Engineer: The target is an HD domain-containing protein from Vibrio, and the site is a patch of helices and adjoining loops. The binder is a nanobody, numbered sequentially along its chain.

Target sequence: MAIYSIASACHRNQKFEDERYINHLSRVSKKVAAVFRTDDKDANYLLHDIAWLKDVFVMTGCSIETINSRLSRYHLYDRMMEALEAISQKQGEQDSDYFERCSRNPIALKVKIAETMVKVEERIMYQDIGMAKFYTDRLNLLLSIYEEKQF

Starting nanobody: QVQLVESGGGSVQAGGSLRLSCAASGSTLNILVYGWFRQAPGKEREGVAALLTLNGRTYYADSVKGRFTVSLDNAKNTVYLQMNSLKPEDTALYYCAASLRLPQRRSDPSEYDYWGQGTQVTVSA

Predicted structure:
């Protein structure tokens, strides 16, 4: 699928511990599908796509023009780009400001929650208890924001 | 798969207390929320209380707030509903529910994947 090919190409030189970075993205995609499954098929597509693309603007040199040229006719394109912008932390943006901004987009917030759940699991798997606690605290904050939203 | 078994129902006079228990078994590590629901004859099933396992946050219906308390014993995989100051209006079949998904509305029964058989609570005037 075009989304996976974009993510794979953009992240080809990046690692997550001993493995390719796209393995982390795969775990996030599976988590978001399990935790936030819905009858709204468009929302499910967006959750899947954002899980794969969430880090392309922050961690890679891939451009918005690359996304545009491959997906400009996709009927969810505008919603996808809004969610991508929301989930991409800006240079110099403090975490609290980022979480507030991210939380305004329901797709971005859900993917961020799923990502944070995966990061807790990964840190436990690698026996990094300090970072597991760090991501657990972030998860609890994100869950509190989610419970208060009116989506 | 998750199985839920409620216990602790019974008859009590108004002003009394009961504690309901819900023992969860099976694949319980992935449960994100436990809920308590009730259904009186001729009425729709309504959410009473809920607990999110990851952060311990609770929800209570307005009609029970201040009187009911939900809690979880992780070691026993058992969720409790402490019901104090019971009223005849609390008479209903009480259900334990669990979800592997993260509900947007914790009082919505359609967001819960697993259900117990129910335990009857009867409050006499």
């Amino acid at each position: 699928m075009a989304i996976y090919s974009i993510a794979s190409a953009c992240h080809r030189n990046q690692k997550f511990e001993d493995e390719r970075y796209i393995n982390h993205l795969s775990r996030v995609s599976k988590k978001v599908a399990a935790v936030f499954r819905t009858d709204d098929k468009d929302a499910n597509y967006l959750l899947h796509d954002i899980a794969w693309l969430k880090d392309v603007f922050v961690m890679t040199g891939c451009s918005i023009e690359t996304i545009n040229s491959r997906l400009s006719r996709y009927h969810l394109y505008d919603r996808m780009m809004e969610a991508l912008e929301a989930i991409s932390q800006k240079q110099g943006e403090q975490d609290s400001d980022y979480f507030e901004r991210c939380s305004r987009n329901p797709i971005a917030l859900k993917v961020k929650i799923a990502e944070t759940m995966v990061k807790v699991e990964e840190r436990i798997m690698y026996q990094d208890i300090g970072m597991a606690k760090f991501y657990t605290d972030r998860l609890n904050l994100l869950l509190s924001i989610y419970e208060e939203k009116q989506f | 798969q998750v199985q839920l078994v409620e216990s602790g129902g019974g008859s009590v006079q108004a002003g009394g207390s009961l504690r309901l228990s819900c023992a969860a078994s099976g694949s319980t590590l992935n449960i994100l929320v436990y809920g308590w629901f009730r259904q009186a004859p001729g009425k729709e099933r309504e959410g009473v209380a809920a607990l999110l396992t990851l952060n311990g946050r609770t929800y209570y219906a307005d009609s029970v707030k201040g009187r009911f308390t939900v809690s979880l014993d992780n070691a026993k995989n058992t969720v409790y509903l402490q019901m104090n100051s019971l009223k005849p209006e609390d008479t209903a079949l009480y259900y334990c529910a669990a979800s592997l998904r993260l509900p947007q509305r914790r009082s919505d029964p359609s967001e819960y994947d697993y259900w117990g058989q129910g335990t009857q609570v009867t409050v006499s005037a």

Analyst: Every structure and effect on binding here is a computational prediction, with nothing measured. Each round makes substitutions in the parent, the best design so far, and is judged against it.

Engineer: The first round is R106L. Arg106, in the binder's CDR3 loop, lies against target Glu147 and forms a salt bridge with it. Is the variant better, worse or the same as the parent?

Analyst: Predicted binding is about the same, so the parent stays. Binder Leu106, Tyr59 and Ser107 now contact target Phe151, but both salt bridges to target Glu147 and two hydrogen bonds from binder Gln104 disappear. The new packing may offset those polar losses.

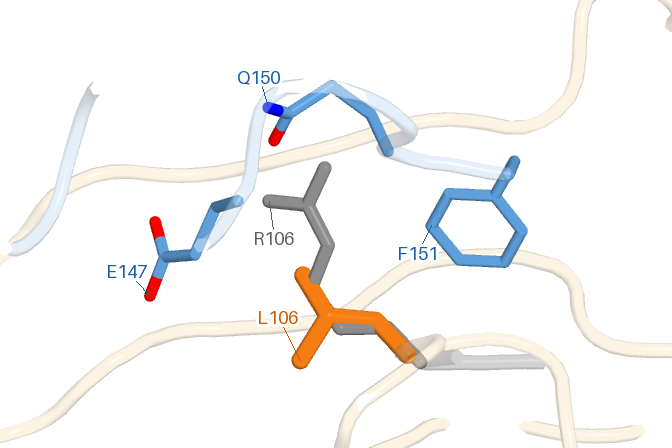
R106L is shown with the old side chain gray, the new one orange, and target Glu147, Gln150 and Phe151 blue. Here and below, any dashes link polar atoms that lie close in one sampled model; some don't hold up in repeat predictions, and the text doesn't count them.

Engineer: Binder Leu54 grazes target Met117, Leu139 and Leu143, while binder Arg101 rests on target Val35 and the like-charged Arg37. Predict the outcome of L54R+R101L on complex formation.

Analyst: It is predicted to be strongly disfavoured, with no reliable binding pose. A charge beside those hydrophobic residues could be costly, as could losing Arg101, but the two effects cannot be separated.

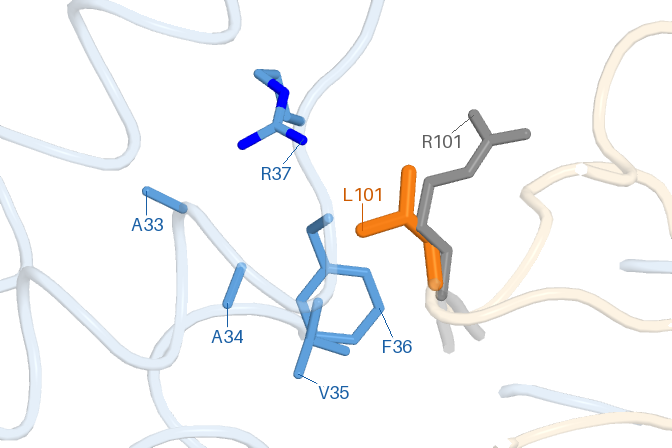
R101L is shown with target Val35, Phe36 and Arg37.

Engineer: Arg105 in CDR3 hydrogen-bonds to target Gln150. Is R105H likely to strengthen binding?

Analyst: No, it is predicted to be neutral and is not kept. Histidine only brushes target Glu147 and Lys149, and a few other contacts shift. The bond to Gln150 appears dispensable.

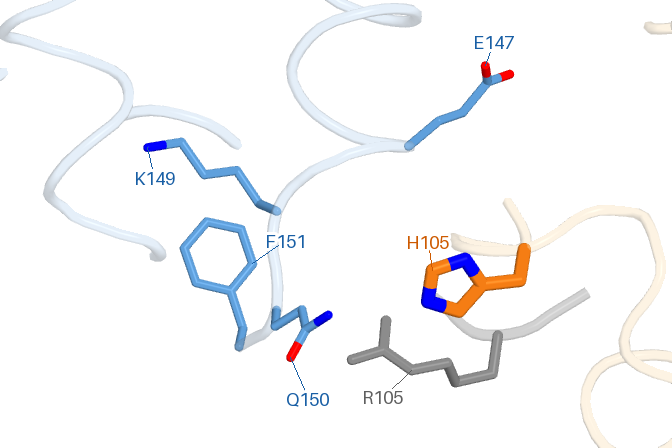
R105H is shown with target Glu147, Lys149, Gln150 and Phe151.

Engineer: Leu32 in CDR1 sits against target Val35. How is the thermodynamic favourability of binding affected by L32M?

Analyst: It is essentially unaffected in the prediction, so leucine stays. Methionine lightly touches target Val35 and Met117, perhaps trading one snug hydrophobic contact for two loose ones.

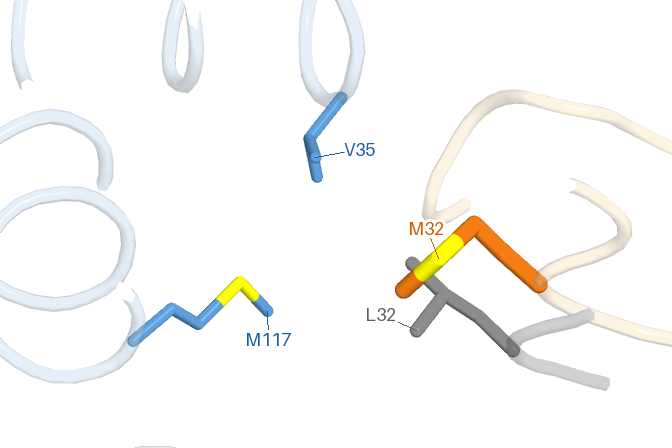
L32M is shown with target Val35 and Met117.

Engineer: R101K keeps the binder's positive charge where arginine meets target Val35 and Arg37. What does it do to the strength of the complex?

Analyst: It is predicted to weaken it, and the nanobody cannot be placed with confidence. Charge alone seems insufficient here. Arginine's longer reach and flat guanidinium group may provide packing that lysine cannot.

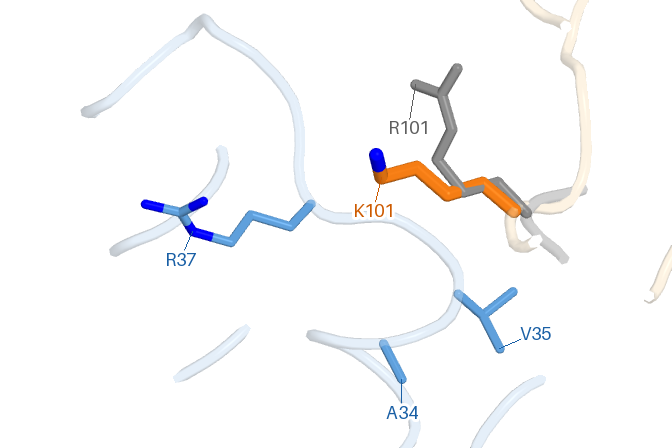
R101K is shown with target Ala34, Val35 and Arg37.

Engineer: Leu102 in CDR3 nestles against target Phe36, Leu143 and Tyr146, and its backbone hydrogen-bonds to target Val35 and Tyr146. Is L102K better, worse or the same for binding?

Analyst: Far worse, by prediction, and no dependable pose emerges. Lysine would probably bury a charge among hydrophobic side chains, shedding water without gaining a partner.

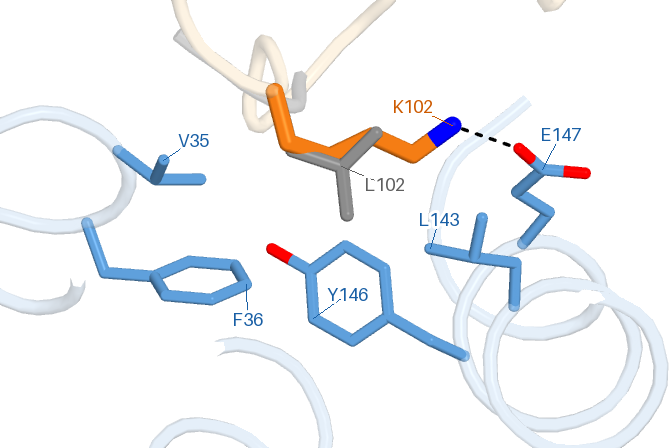
L102K is shown with target Val35, Phe36, Leu143 and Tyr146.

Engineer: Leu52 in CDR2 just reaches target Glu147. What do you predict for complex formation with L52K?

Analyst: It is predicted to be disfavoured, so the starting design remains the parent. A salt bridge might look possible, but there is no trustworthy pose to support one. Perhaps a long, charged side chain fits poorly here.

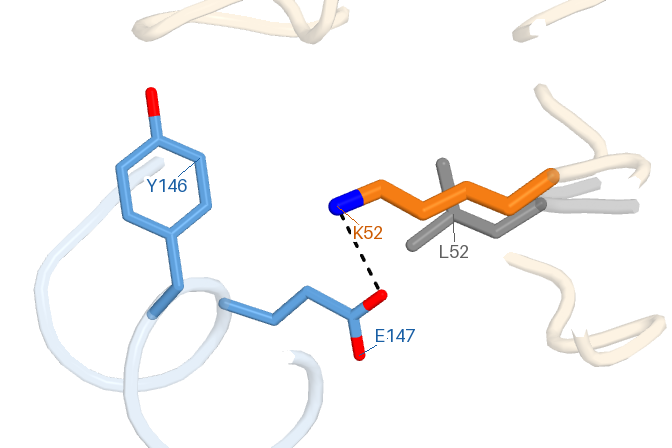
L52K is shown with target Tyr146 and Glu147.

Engineer: R101E reverses the charge where the binder's arginine touches target Val35 and Arg37. Is it likely to strengthen binding?

Analyst: No, it is expected to weaken it, and the pose becomes uncertain. Glutamate could in principle attract Arg37, yet it loses out, as lysine does. That suggests arginine's shape matters more than the nearby repulsion.

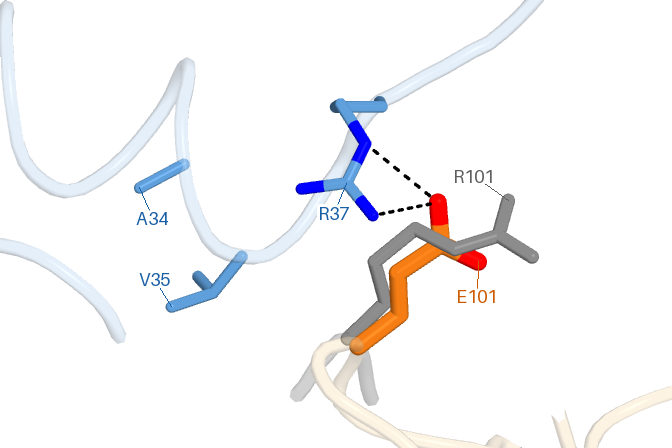
R101E is shown with target Ala34, Val35 and Arg37.

Engineer: Tyr59 in CDR2 has no consistent target contact. Gln104 in CDR3 hydrogen-bonds to target Tyr146 and Lys149 and lies against Tyr146 and Phe151. How does Y59F+Q104E affect the favourability of binding?

Analyst: Predicted favourability goes up, and this becomes the parent. Phe59 packs against target Glu147 and Phe151, and Glu104 forms salt bridges with target Lys110 and Lys149. Binder Ala61 also reaches Phe151, while binder Arg106 loses its salt bridge. Aromatic packing, charge pairing or both could explain the gain.

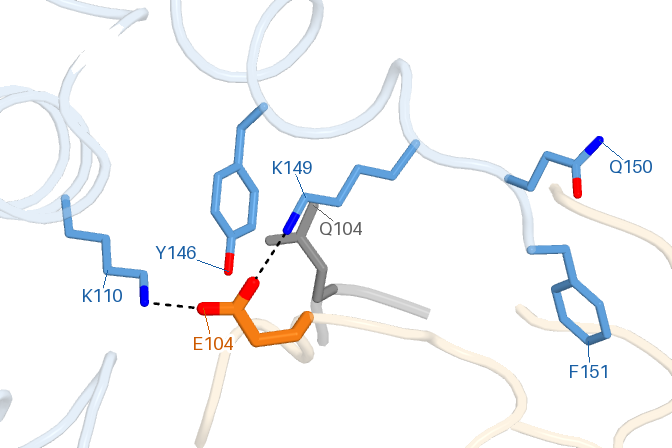
Q104E is shown with target Lys110, Tyr146, Lys149 and Phe151.

Engineer: Binder Leu32 contacts target Val35, and the backbone of binder Pro103 now hydrogen-bonds to target Tyr146. What does L32I+P103R do to the strength of the complex?

Analyst: It greatly weakens the modelled complex, leaving no credible pose, and both substitutions are dropped. Losing proline may loosen CDR3, or the branched isoleucine or bulky arginine may fit badly. Neither substitution can be singled out.

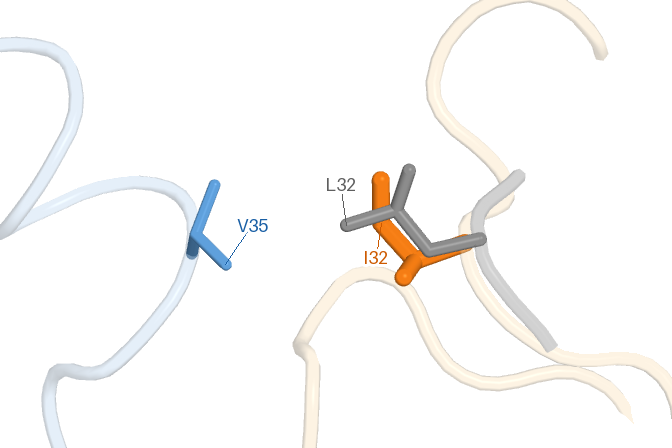
L32I is shown with target Val35.

Engineer: In this parent, binder Arg106 hydrogen-bonds to the backbone of target Glu147 and Lys149 and leans on Phe151. Is R106K better, worse or the same?

Analyst: About the same in predicted binding, so arginine stays. Lysine only skims Glu147, and binder Leu52 loses its packing on that residue. The contacts do not explain why these losses cost so little.

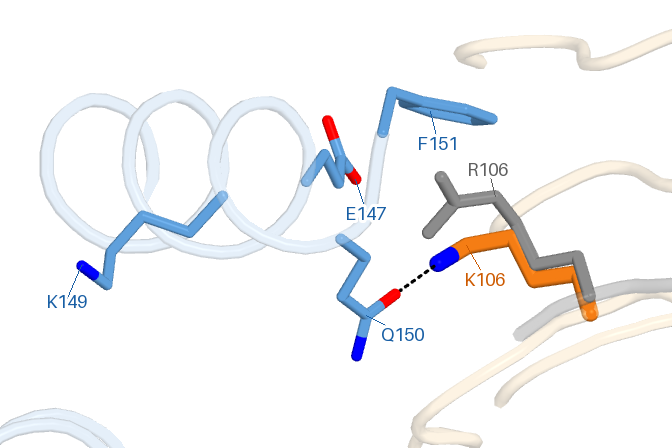
R106K is shown with target Glu147, Lys149, Gln150 and Phe151.

Engineer: The parent's Leu52 rests on target Glu147, and its Glu104 pairs with target Lys110 and Lys149. Predict the outcome of L52G+E104Q on complex formation.

Analyst: It is predicted to be favoured, and both substitutions carry forward. Gly52 makes no lasting contact. The restored Gln104 packs against target Tyr146 and hydrogen-bonds to its backbone, and also pairs backbone to backbone with target Glu148. Binder Leu102 contacts target Leu143, and binder Arg106 regains its salt bridge with Glu147. Removing leucine may make room around that glutamate, though neither substitution is isolated. The salt bridges from position 104 seem unnecessary.

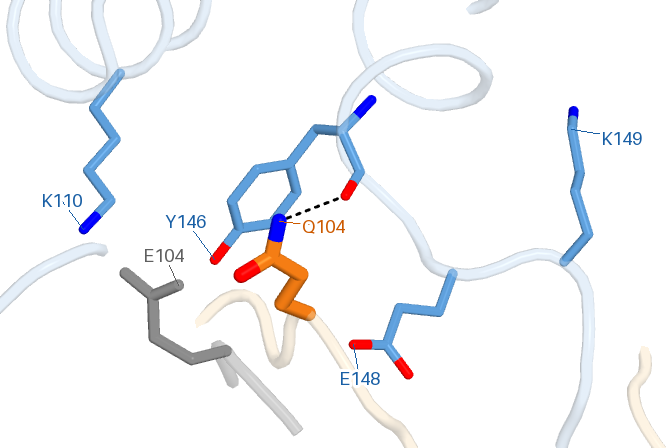
E104Q is shown with target Lys110, Tyr146, Glu148 and Lys149.

Engineer: Binder Arg106 now has that salt bridge and packs against target Glu147 and Phe151. Is R106K likely to strengthen binding in this parent?

Analyst: Yes, predicted binding improves, and lysine is kept. It holds both the salt bridge and the Phe151 contact, which it lacks in the previous round with this substitution. The changes at binder positions 52 and 104 may let it fit, though the contacts leave its advantage over arginine unexplained.

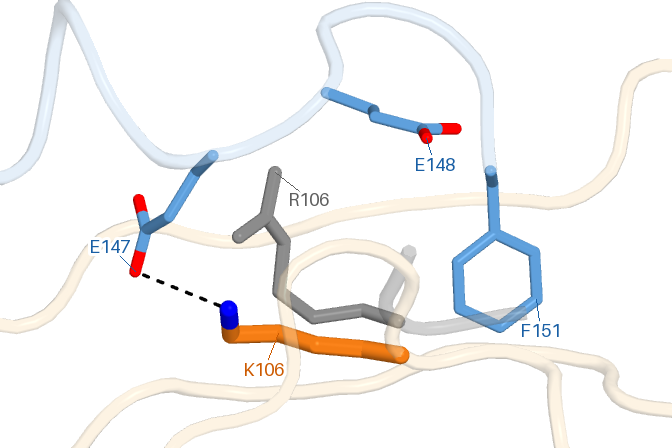
R106K is shown with target Glu147, Glu148 and Phe151.

Engineer: Asn55 in CDR2 makes only glancing contact with target Asn140 and Leu143. How is the favourability of binding affected by N55Y?

Analyst: It is computed to go up, giving a new parent. Tyr55 lies along a target helix against Thr136, Leu139, Asn140 and Leu143, and hydrogen-bonds to the backbone of Thr136 and Asn140. Binder Arg57 gains a hydrogen bond to Asn140 and binder Leu102 reaches target Met117, while binder Leu54 leaves Leu143. The ring probably covers surface that asparagine is too small to reach, with the hydroxyl adding a polar anchor.

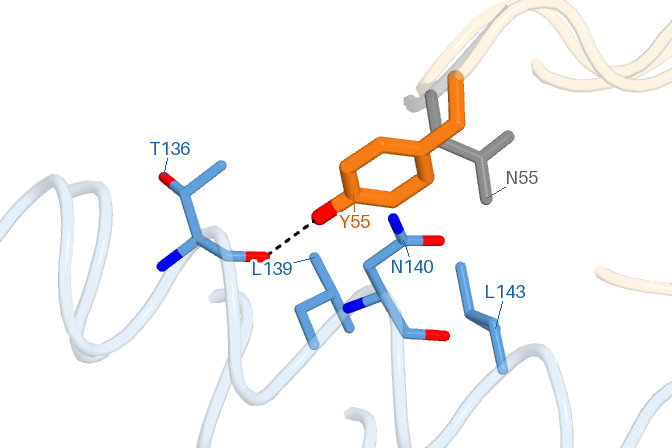
N55Y is shown with target Thr136, Leu139, Asn140 and Leu143.

Engineer: Binder Leu102 now sits among target Val35, Phe36, Met117 and Leu143, with its backbone bonded to Val35 and Tyr146. What does L102P do to the strength of the complex?

Analyst: It is predicted to weaken it severely, with no convincing pose, so leucine stays. Proline has no backbone amide hydrogen and restricts the loop's shape. It probably disrupts the pairing with Val35 while filling less of the hydrophobic pocket.

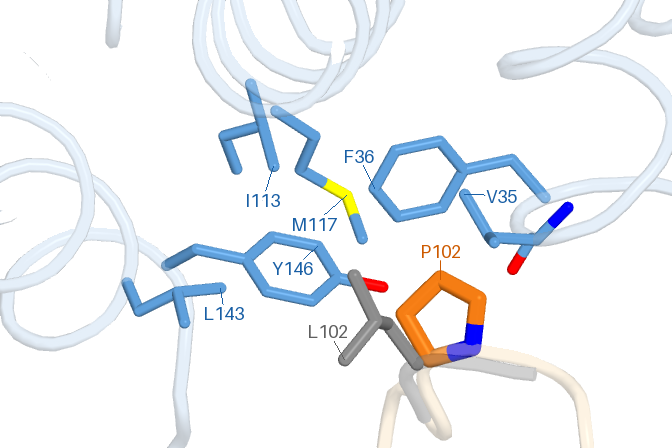
L102P is laid onto the parent's pose, with target Val35, Phe36, Met117, Leu143 and Tyr146.

Engineer: Binder Pro103 only grazes target Tyr146 in this parent. Is P103L better, worse or the same?

Analyst: Predicted binding is about the same, and the parent stays. Leucine brushes target Tyr146 and Glu147, while binder Ala50 loses contact with target Phe151. Proline's rigidity does not appear essential here.

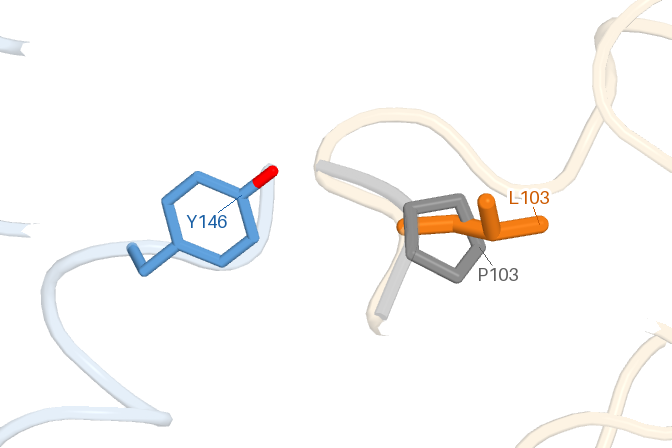
P103L is shown with target Tyr146.

Engineer: Which design comes out best overall?

Analyst: The one carrying L52G+N55Y+Y59F+R106K. Its predicted binding is far better than the starting design's, and its interface is modelled with confidence.

Final sequence: QVQLVESGGGSVQAGGSLRLSCAASGSTLNILVYGWFRQAPGKEREGVAALGTLYGRTFYADSVKGRFTVSLDNAKNTVYLQMNSLKPEDTALYYCAASLRLPQRKSDPSEYDYWGQGTQVTVSA

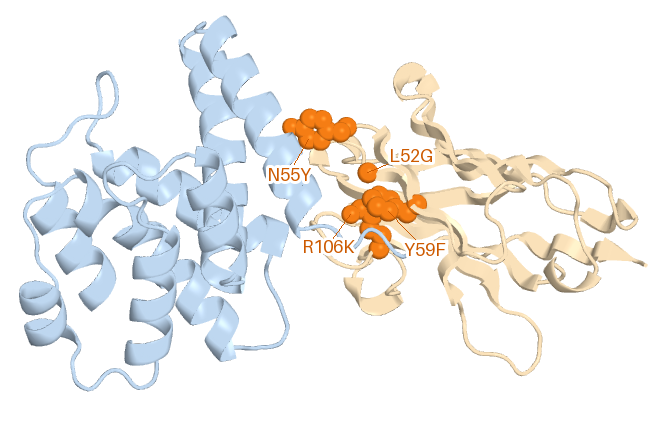
The whole final complex is shown with the target pale blue, the binder pale orange, and side chains that differ from the start as orange spheres.

Engineer: What does this target want from a binder?

Analyst: The predictions favour a hydrophobic anchor, binder Leu102, among target Val35, Phe36, Met117 and Leu143, with its backbone free to hydrogen-bond. They favour arginine beside it at 101, and tyrosine at 55 to cover the target helix around Asn140.

Near the target's C-terminus, binder Arg57 and Lys106 pair with Glu147, binder Arg105 pairs with Glu148, and binder Gln104 bonds to the backbone. Target Phe151 is surrounded by binder Ala50, Phe59, Ala61, Lys106 and Ser107. Lysine is preferred at 106 only once Gly52 and Gln104 are in place, so a neutral substitution can merit another try after its surroundings change.

The predictions argue against lysine or proline at binder position 102, lysine or glutamate at 101, and lysine at 52. L54R+R101L and L32I+P103R are disfavoured as pairs, while L32M, P103L and R105H are tolerated without gain.